Scientist: The target is a putative acetyltransferase from Gammaproteobacteria: MVISIRRSQHEEGEELVAIWCRSVDATHDFLSAEYRAELEELVRSFLPEAPLWVAVNERDQPVGFMLLSGQHMDALFIDPDVRGCGVGRMLVEHALSMAPELTTNVNEQNEQAVGFYKKVGFKVTDALRWTIWGNRIRC

The starting nanobody, numbered sequentially like the target, is: QVQLQESGGGLVQAGGSLRLSCKASGIPLGFYLNTWYRQAPGKERELVALIDFHGNTKTVDSVKGRFTISRDNVQNTVYLEMNNLKPEDTAVYYCNAFNPLNGYNYWGQGTQVTVSS

The two are predicted to dock like this:
Amino acid sequence: MVISIRRSQHEEGEELVAIWCRSVDATHDFLSAEYRAELEELVRSFLPEAPLWVAVNERDQPVGFMLLSGQHMDALFIDPDVRGCGVGRMLVEHALSMAPELTTNVNEQNEQAVGFYKKVGFKVTDALRWTIWGNRIRC
Amino acid sequence: QVQLQESGGGLVQAGGSLRLSCKASGIPLGFYLNTWYRQAPGKERELVALIDFHGNTKTVDSVKGRFTISRDNVQNTVYLEMNNLKPEDTAVYYCNAFNPLNGYNYWGQGTQVTVSS
Repeated sequence: MVISIRRSQHEEGEELVAIWCRSVDATHDFLSAEYRAELEELVRSFLPEAPLWVAVNERDQPVGFMLLSGQHMDALFIDPDVRGCGVGRMLVEHALSMAPELTTNVNEQNEQAVGFYKKVGFKVTDALRWTIWGNRIRC
Repeated sequence: QVQLQESGGGLVQAGGSLRLSCKASGIPLGFYLNTWYRQAPGKERELVALIDFHGNTKTVDSVKGRFTISRDNVQNTVYLEMNNLKPEDTAVYYCNAFNPLNGYNYWGQGTQVTVSS
């Protein structure tokens, strides 16, 4: 598989939501069904407008994405069907080509994400990370 | 690094008005769910108002019609306009930015609002 990285397009919103859903459903079994549904609604409203970097296959189809705010990596998601193919590392390397250092915050309950960031070279801080996964978003 | 800084709190007479500000650095607030919370002494932190990615807002019933949340994406600042303040509005007010993709919350340090009768 040959992967290239480009900016997202508004029309890709549903494809990116699908990647997010599949990734979260594969790694976030600690979420209640109600909270998971609330997150999906928020994500669906957000992703079409978000300024993402997208990893695409030879057919220009998204297989992963990341959100960067300067040197801060807000999110990194890989389609589970292509996990282990180096897509996540390629996205991180793309981000590092634009900034000499990266930071990120990861919910400690997402052990896969923590393991991935350590494997690609992020240093874990000793500070406890707050999670909102158990908190309701609704008023 | 990511920082949220609240300002605009203070002492005010009942019936008065204040505008709180939450200025962010390190993240563009418009890509986050932005929420004001408050916490009175001995009580739990409670949601007051929120504004979503499209500018849609919600407020809790106890402040409906009195408080208005807004966002200025150029200044990267979220506001809470508080009118007709009551002693029960006395609390530390916190700004929150929530990233739904990773579930992470960014919090400010809080600003004190004190409403005297």

Colleague: The structures and binding effects here, however plausible, are computed rather than measured.

Scientist: What happens with L101W and Y106H in the binder's CDR3?

Colleague: Predicted binding is greatly reduced. L101 sits in a hydrophobic pocket formed by target V43, F46, L47, A75 and F77. Tryptophan reaches target A50 and L67 but loses F77, perhaps fitting poorly. H106 also drops the tyrosine's hydrogen bond to target H72, so either mutation could be responsible.

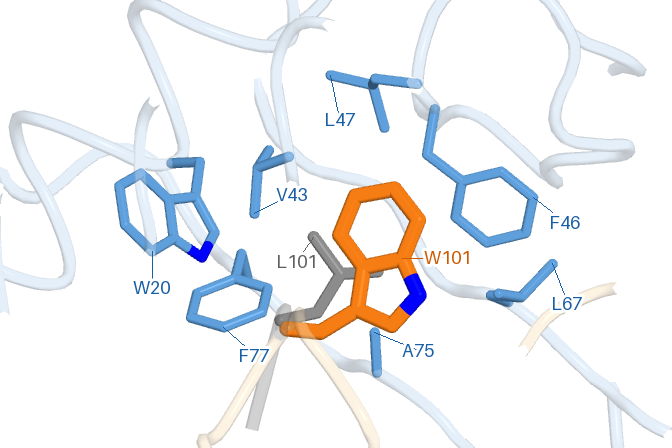
L101W near target F46, L47 and F77, with the old side chain gray, the new one orange and target residues blue. Dashes in these pictures mark polar contacts in a single prediction; the text goes by what most predictions agree on, which may be fewer bonds.

Scientist: How about F98R with Y104F, also in CDR3?

Colleague: This candidate underperforms in silico, and the binder settles differently. Position 98 trades hydrophobic contact with target L39, L42 and I137 for a salt bridge to E38. F104 still lies against target N105 but lacks the hydroxyl to hydrogen-bond with it. The new charge pair apparently cannot offset these losses.

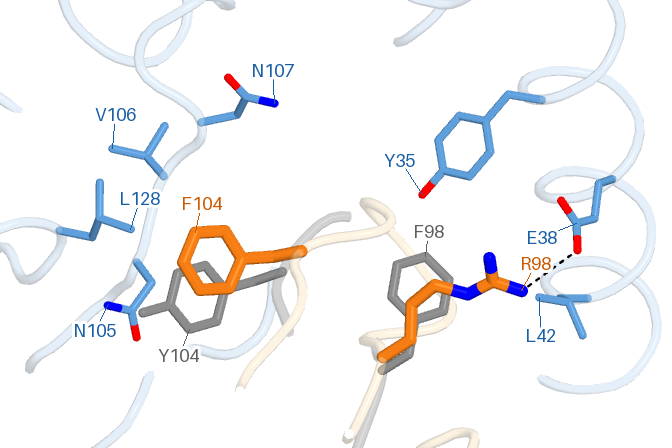
F98R and Y104F with target E38, L42 and N105.

Scientist: And F31Y in CDR1, together with Y104R?

Colleague: Predicted binding is improved, making this the best design so far. Y31 keeps the phenylalanine's contacts with target F46 and P51. R104 forms a salt bridge to target D74 and a hydrogen bond to the backbone of target N105, while binder N99 and Y106 gain bonds to D74. That polar network is the likelier explanation, though neither mutation is isolated.

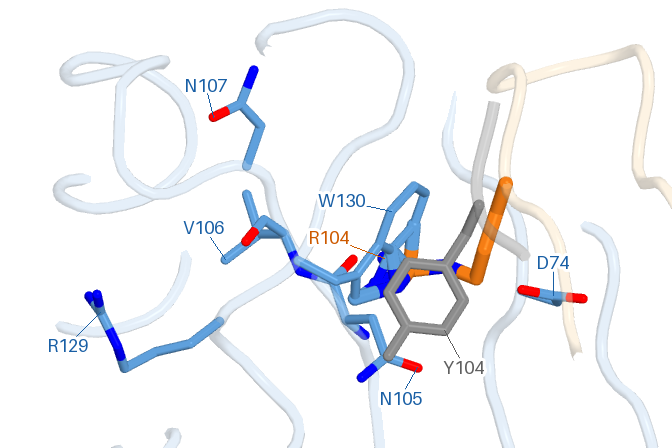
Y104R beside target D74 and N105.

Scientist: Building on that, what do G26T in CDR1 and F98L do?

Colleague: They are predicted to be very harmful. T26 only grazes target H72, and L98 loses the ring's contact with target L39 and L42. The binder repositions, and the R104 salt bridge disappears. With the arginine result, this suggests that position 98 benefits from a large hydrophobic ring.

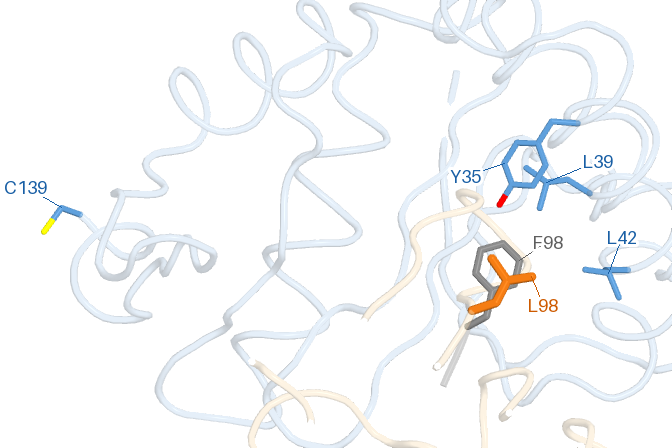
F98L with target Y35, L39 and L42.

Scientist: What if CDR3 takes G103R and R104S?

Colleague: Predicted binding is essentially unchanged. Where glycine offered little, R103 pairs with target D29 and rests against L31, Y35 and L39. S104 gives up the contacts with target D74 and N105, and the binder moves. Gains and losses may cancel, and neither mutation is kept.

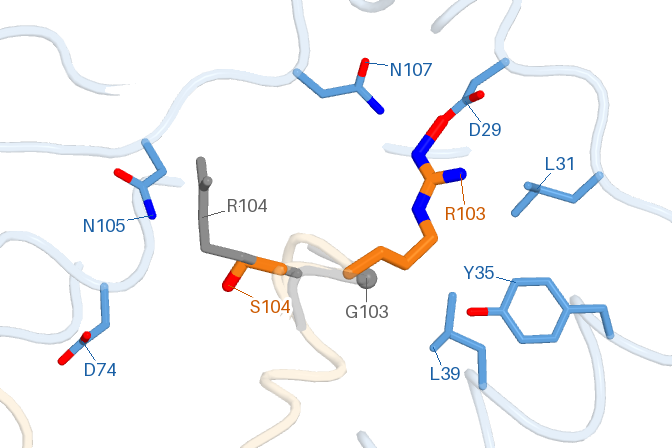
G103R and R104S with target D29, Y35, D74 and N105.

Scientist: What about P28Y and L33I in CDR1?

Colleague: The pair outperforms in silico and is carried forward. Proline scarcely reaches target S69, whereas Y28 lies against it, bonds to it through the binder backbone, and bonds to the backbone of target G70. Unlike proline, tyrosine has a backbone NH to donate. I33 retains contact with target L42. Better anchoring of CDR1 probably explains the gain, which comes even though R104 loses its salt bridge.

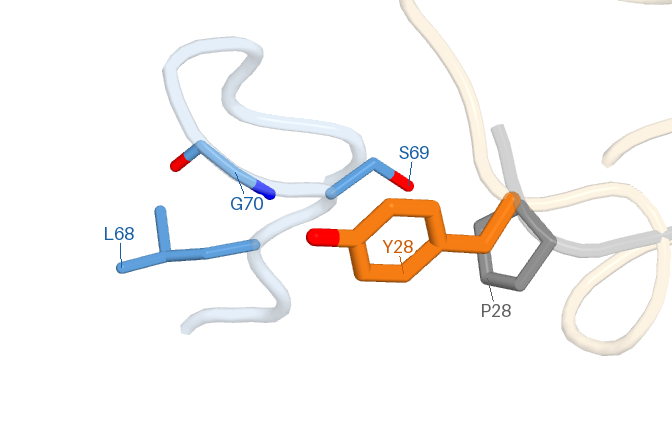
P28Y beside target L68, S69 and G70.

Scientist: How does the design take Y32R with L101A?

Colleague: It underperforms severely in silico, with no reliable binding arrangement emerging. There are therefore no new contacts to interpret. The mutations remove a tyrosine that bonds to target D74 and most of the side chain filling the hydrophobic pocket. An underfilled pocket is a plausible cause.

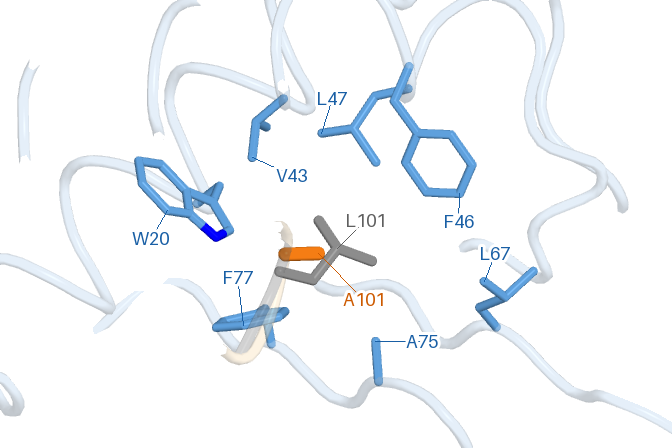
L101A with target W20, V43, F46 and F77.

Scientist: And G26A with F53L, the latter in CDR2?

Colleague: These are predicted to be harmless, but are not kept. Alanine, like glycine, only brushes target S69 and H72. Leucine maintains the contact with target F46, suggesting that position 53 can manage without an aromatic ring.

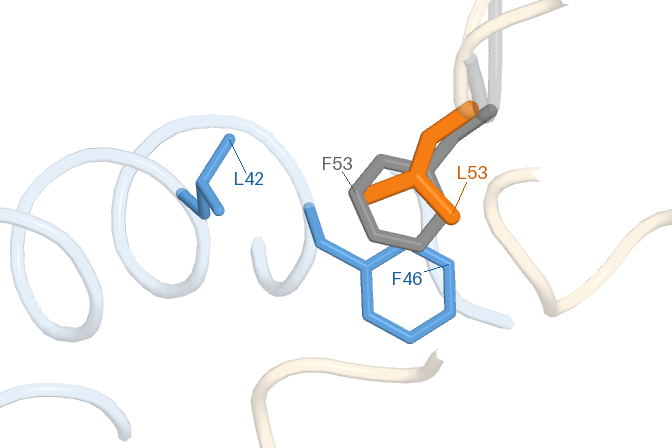
F53L with target L42 and F46.

Scientist: What comes of R104K and N105Q in the binder?

Colleague: Predicted binding stays about level. Lysine preserves arginine's contact with target N105 and adds L128. Binder residue 105 remains peripheral with either amide side chain, so these conservative swaps seem to disturb little.

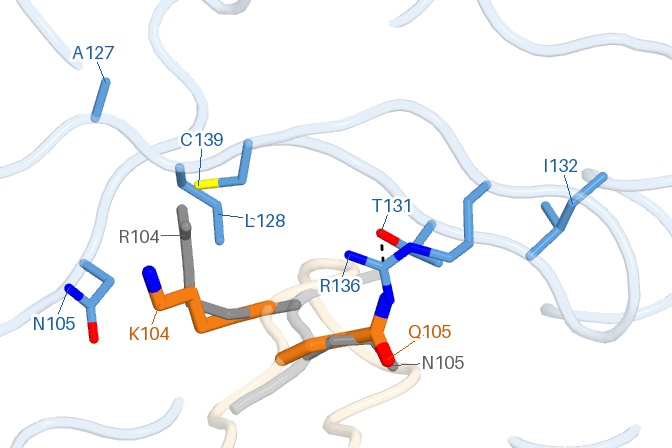
R104K and N105Q with target N105, L128, T131 and R136.

Scientist: Suppose CDR3 gets L101F and N102P?

Colleague: That combination is predicted to be strongly harmful. Phenylalanine keeps leucine's pocket contacts, but the backbone hydrogen bond to target W20 disappears. Proline loses N102's bond to the backbone of target D74 and may distort the loop. Occupying the pocket appears insufficient without the surrounding bonds.

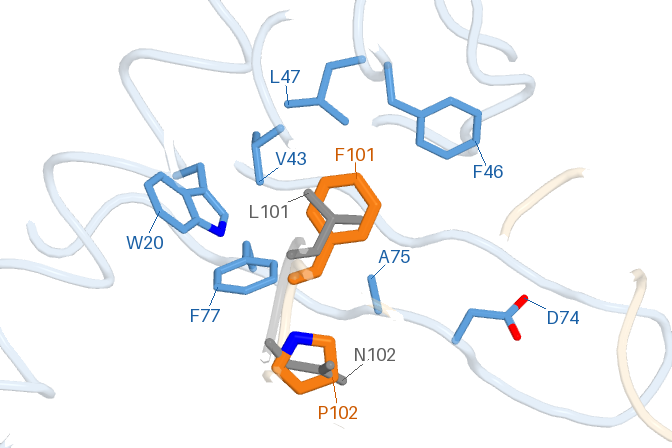
L101F and N102P with target W20, F46, D74 and F77.

Scientist: What about restoring leucine with I33L, alongside N99R?

Colleague: Predicted binding is reduced. R99 keeps asparagine's bond to the backbone of target D74 and adds a salt bridge to its side chain. However, L33 draws away from target L42, binder V2 and I27 lose target H72, and Y28 loses its bond to target S69. The bulky arginine may displace CDR1, though the leucine could contribute.

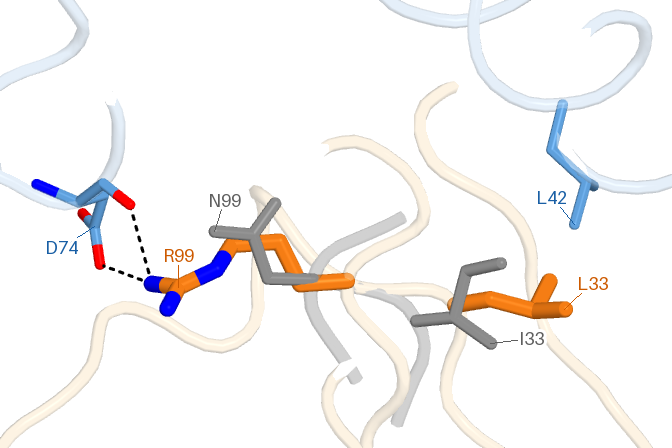
N99R and I33L with target D74 and L42.

Scientist: How do Y31H and R104P fare?

Colleague: They perform on a par with the best design so far in silico. Histidine keeps tyrosine's contacts with target P51 and L67 and adds hydrogen bonds to S69 and D74. Proline still touches target N105, but binder N99 loses its bond to the D74 backbone, possibly offsetting the additions.

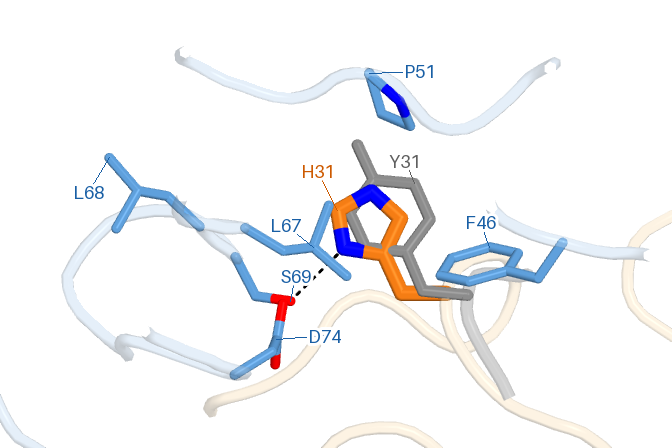
Y31H with target P51, L67, S69 and D74.

Scientist: And the binder mutations P100S and N105V?

Colleague: The predicted effect is neutral. Serine touches target L42 as proline does, and valine stays at the margin as asparagine does. Neither the proline ring nor that amide seems essential.

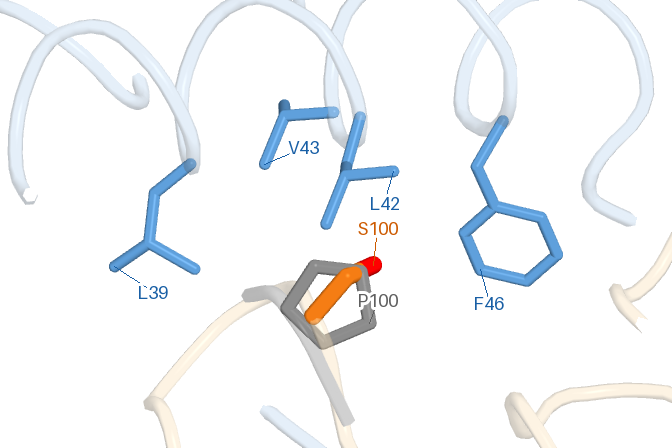
P100S with target L39, L42, V43 and F46.

Scientist: What if R104P comes with N99D?

Colleague: Predicted binding is drastically reduced, and no dependable complex is modelled. Since R104P is tolerated alongside Y31H, suspicion falls on N99D. Asparagine bonds to the backbone of target D74, whereas aspartate lacks that side-chain donor and would put negative charge beside an acidic residue.

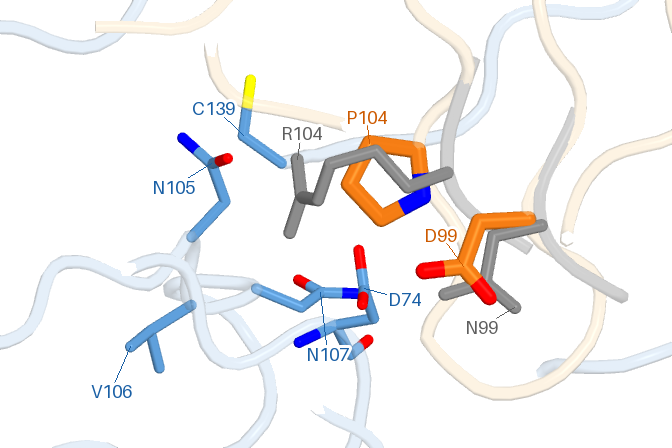
N99D and R104P laid onto the earlier design's pose, near target D74 and N105.

Scientist: Back in CDR1, what do I27L and Y32N do?

Colleague: They are predicted to be harmless. L27 loses isoleucine's contact with target H72, and N32 loses tyrosine's hold on target D74. The contacts don't readily explain this tolerance, but it points toward L101A as the main problem in the earlier pairing with Y32R.

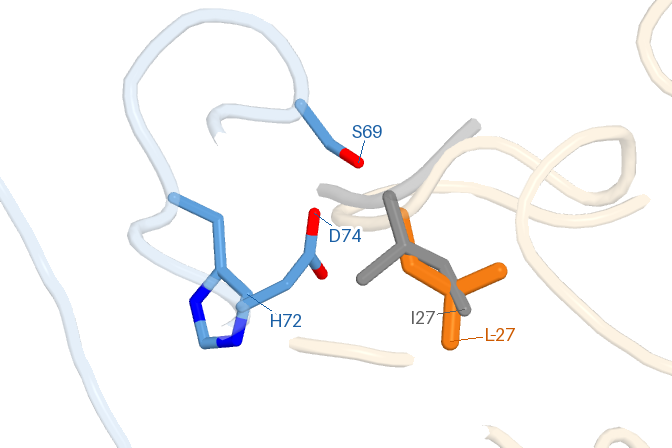
I27L with target S69, H72 and D74.

Scientist: How about Y28R and F53Y?

Colleague: This candidate underperforms in silico. R28 retains the backbone bond to target S69 but loses tyrosine's snug contact there and its bond to target G70. Y53 still meets target F46, although neighboring binder H54 loses its bond to target S45. Either disturbance could account for the decline.

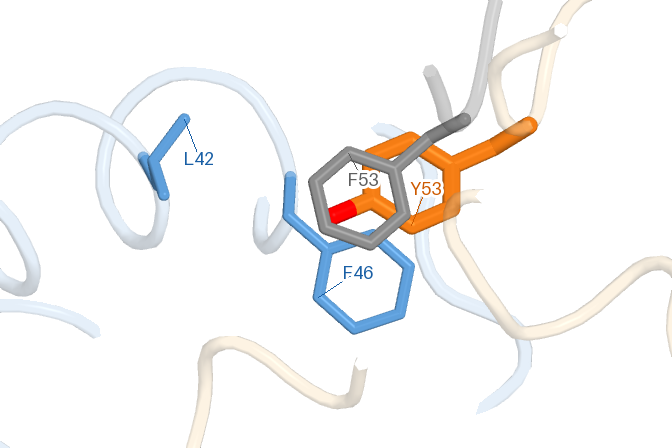
F53Y with target L42 and F46.

Scientist: What happens with G26E and Y31N?

Colleague: They are predicted to be helpful, giving a new best design so far. Where glycine makes little contact, E26 forms a salt bridge with target R129. N31 gives up target P51, keeps L67, and hydrogen-bonds to S69, D74 and the backbone of L68. Histidine also reaches S69 and D74 without a net gain, so the L68 bond or the salt bridge may make the difference.

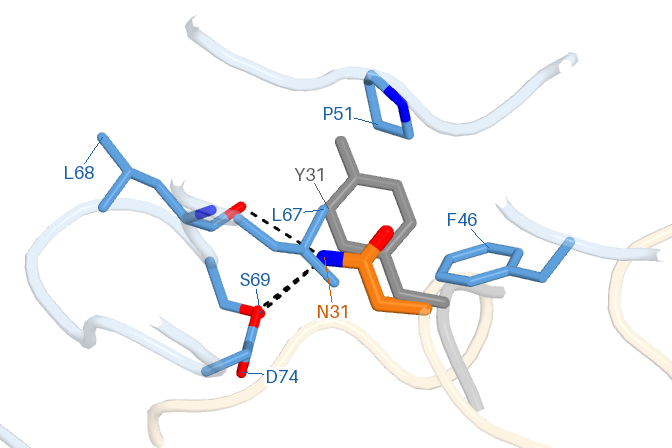
Y31N with target L67, L68, S69 and D74.

Scientist: And from there, N102R with R104T?

Colleague: Predicted binding is about the same, so neither is kept. R102 replaces asparagine's bond to the backbone of target D74 with bonds to target T104, Y117 and the N105 backbone. Meanwhile, the binder's new threonine loses touch with the target, and binder N99 loses its D74 bond. The exchange seems to balance out.

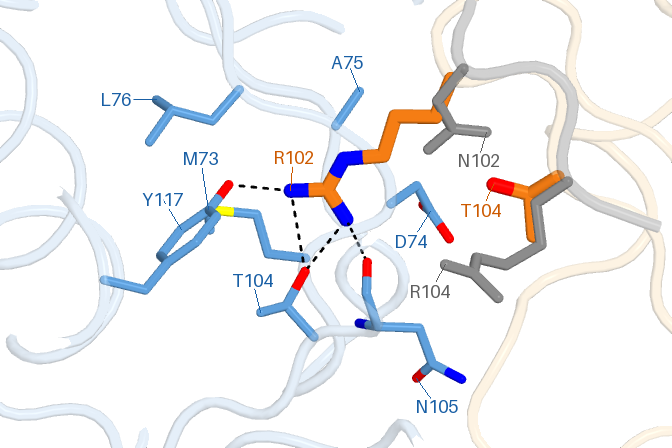
N102R and R104T with target D74, T104, N105 and Y117.

Scientist: Which design comes out best overall?

Colleague: The one carrying G26E, P28Y, F31N, L33I and Y104R relative to the start. Its predicted binding is greatly improved, and its interface is modelled with confidence: QVQLQESGGGLVQAGGSLRLSCKASEIYLGNYINTWYRQAPGKERELVALIDFHGNTKTVDSVKGRFTISRDNVQNTVYLEMNNLKPEDTAVYYCNAFNPLNGRNYWGQGTQVTVSS

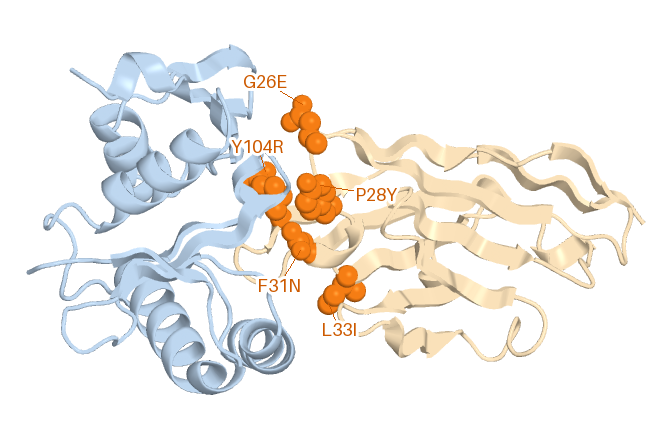
The final complex, with the target pale blue, the binder pale orange and side chains that differ from the start as orange spheres.

Scientist: So what does this target want from a binder?

Colleague: The predictions favor a hydrophobic CDR3 anchor surrounded by well-placed polar bonds, though paired mutations leave individual contributions uncertain. Leucine at binder 101 fills the pocket around target F46 and F77 while its backbone bonds to W20. Phenylalanine at 98 covers target L39, and asparagines at 99 and 102 bond to the D74 backbone.

In CDR1, they favor glutamate at 26 facing target R129, tyrosine at 28 against S69 and G70, isoleucine at 33 against L42, and asparagine at 31 bonding to L68, S69 and D74. Binder position 53 suits a hydrophobic side chain against target F46, while 100, 104 and 105 tolerate variety.

They argue against resizing L101, removing the ring at 98, placing proline at 102, or putting charge at 99, especially negative charge. An added salt bridge offers no assurance of better predicted binding when hydrophobic contacts or hydrogen bonds are lost with it.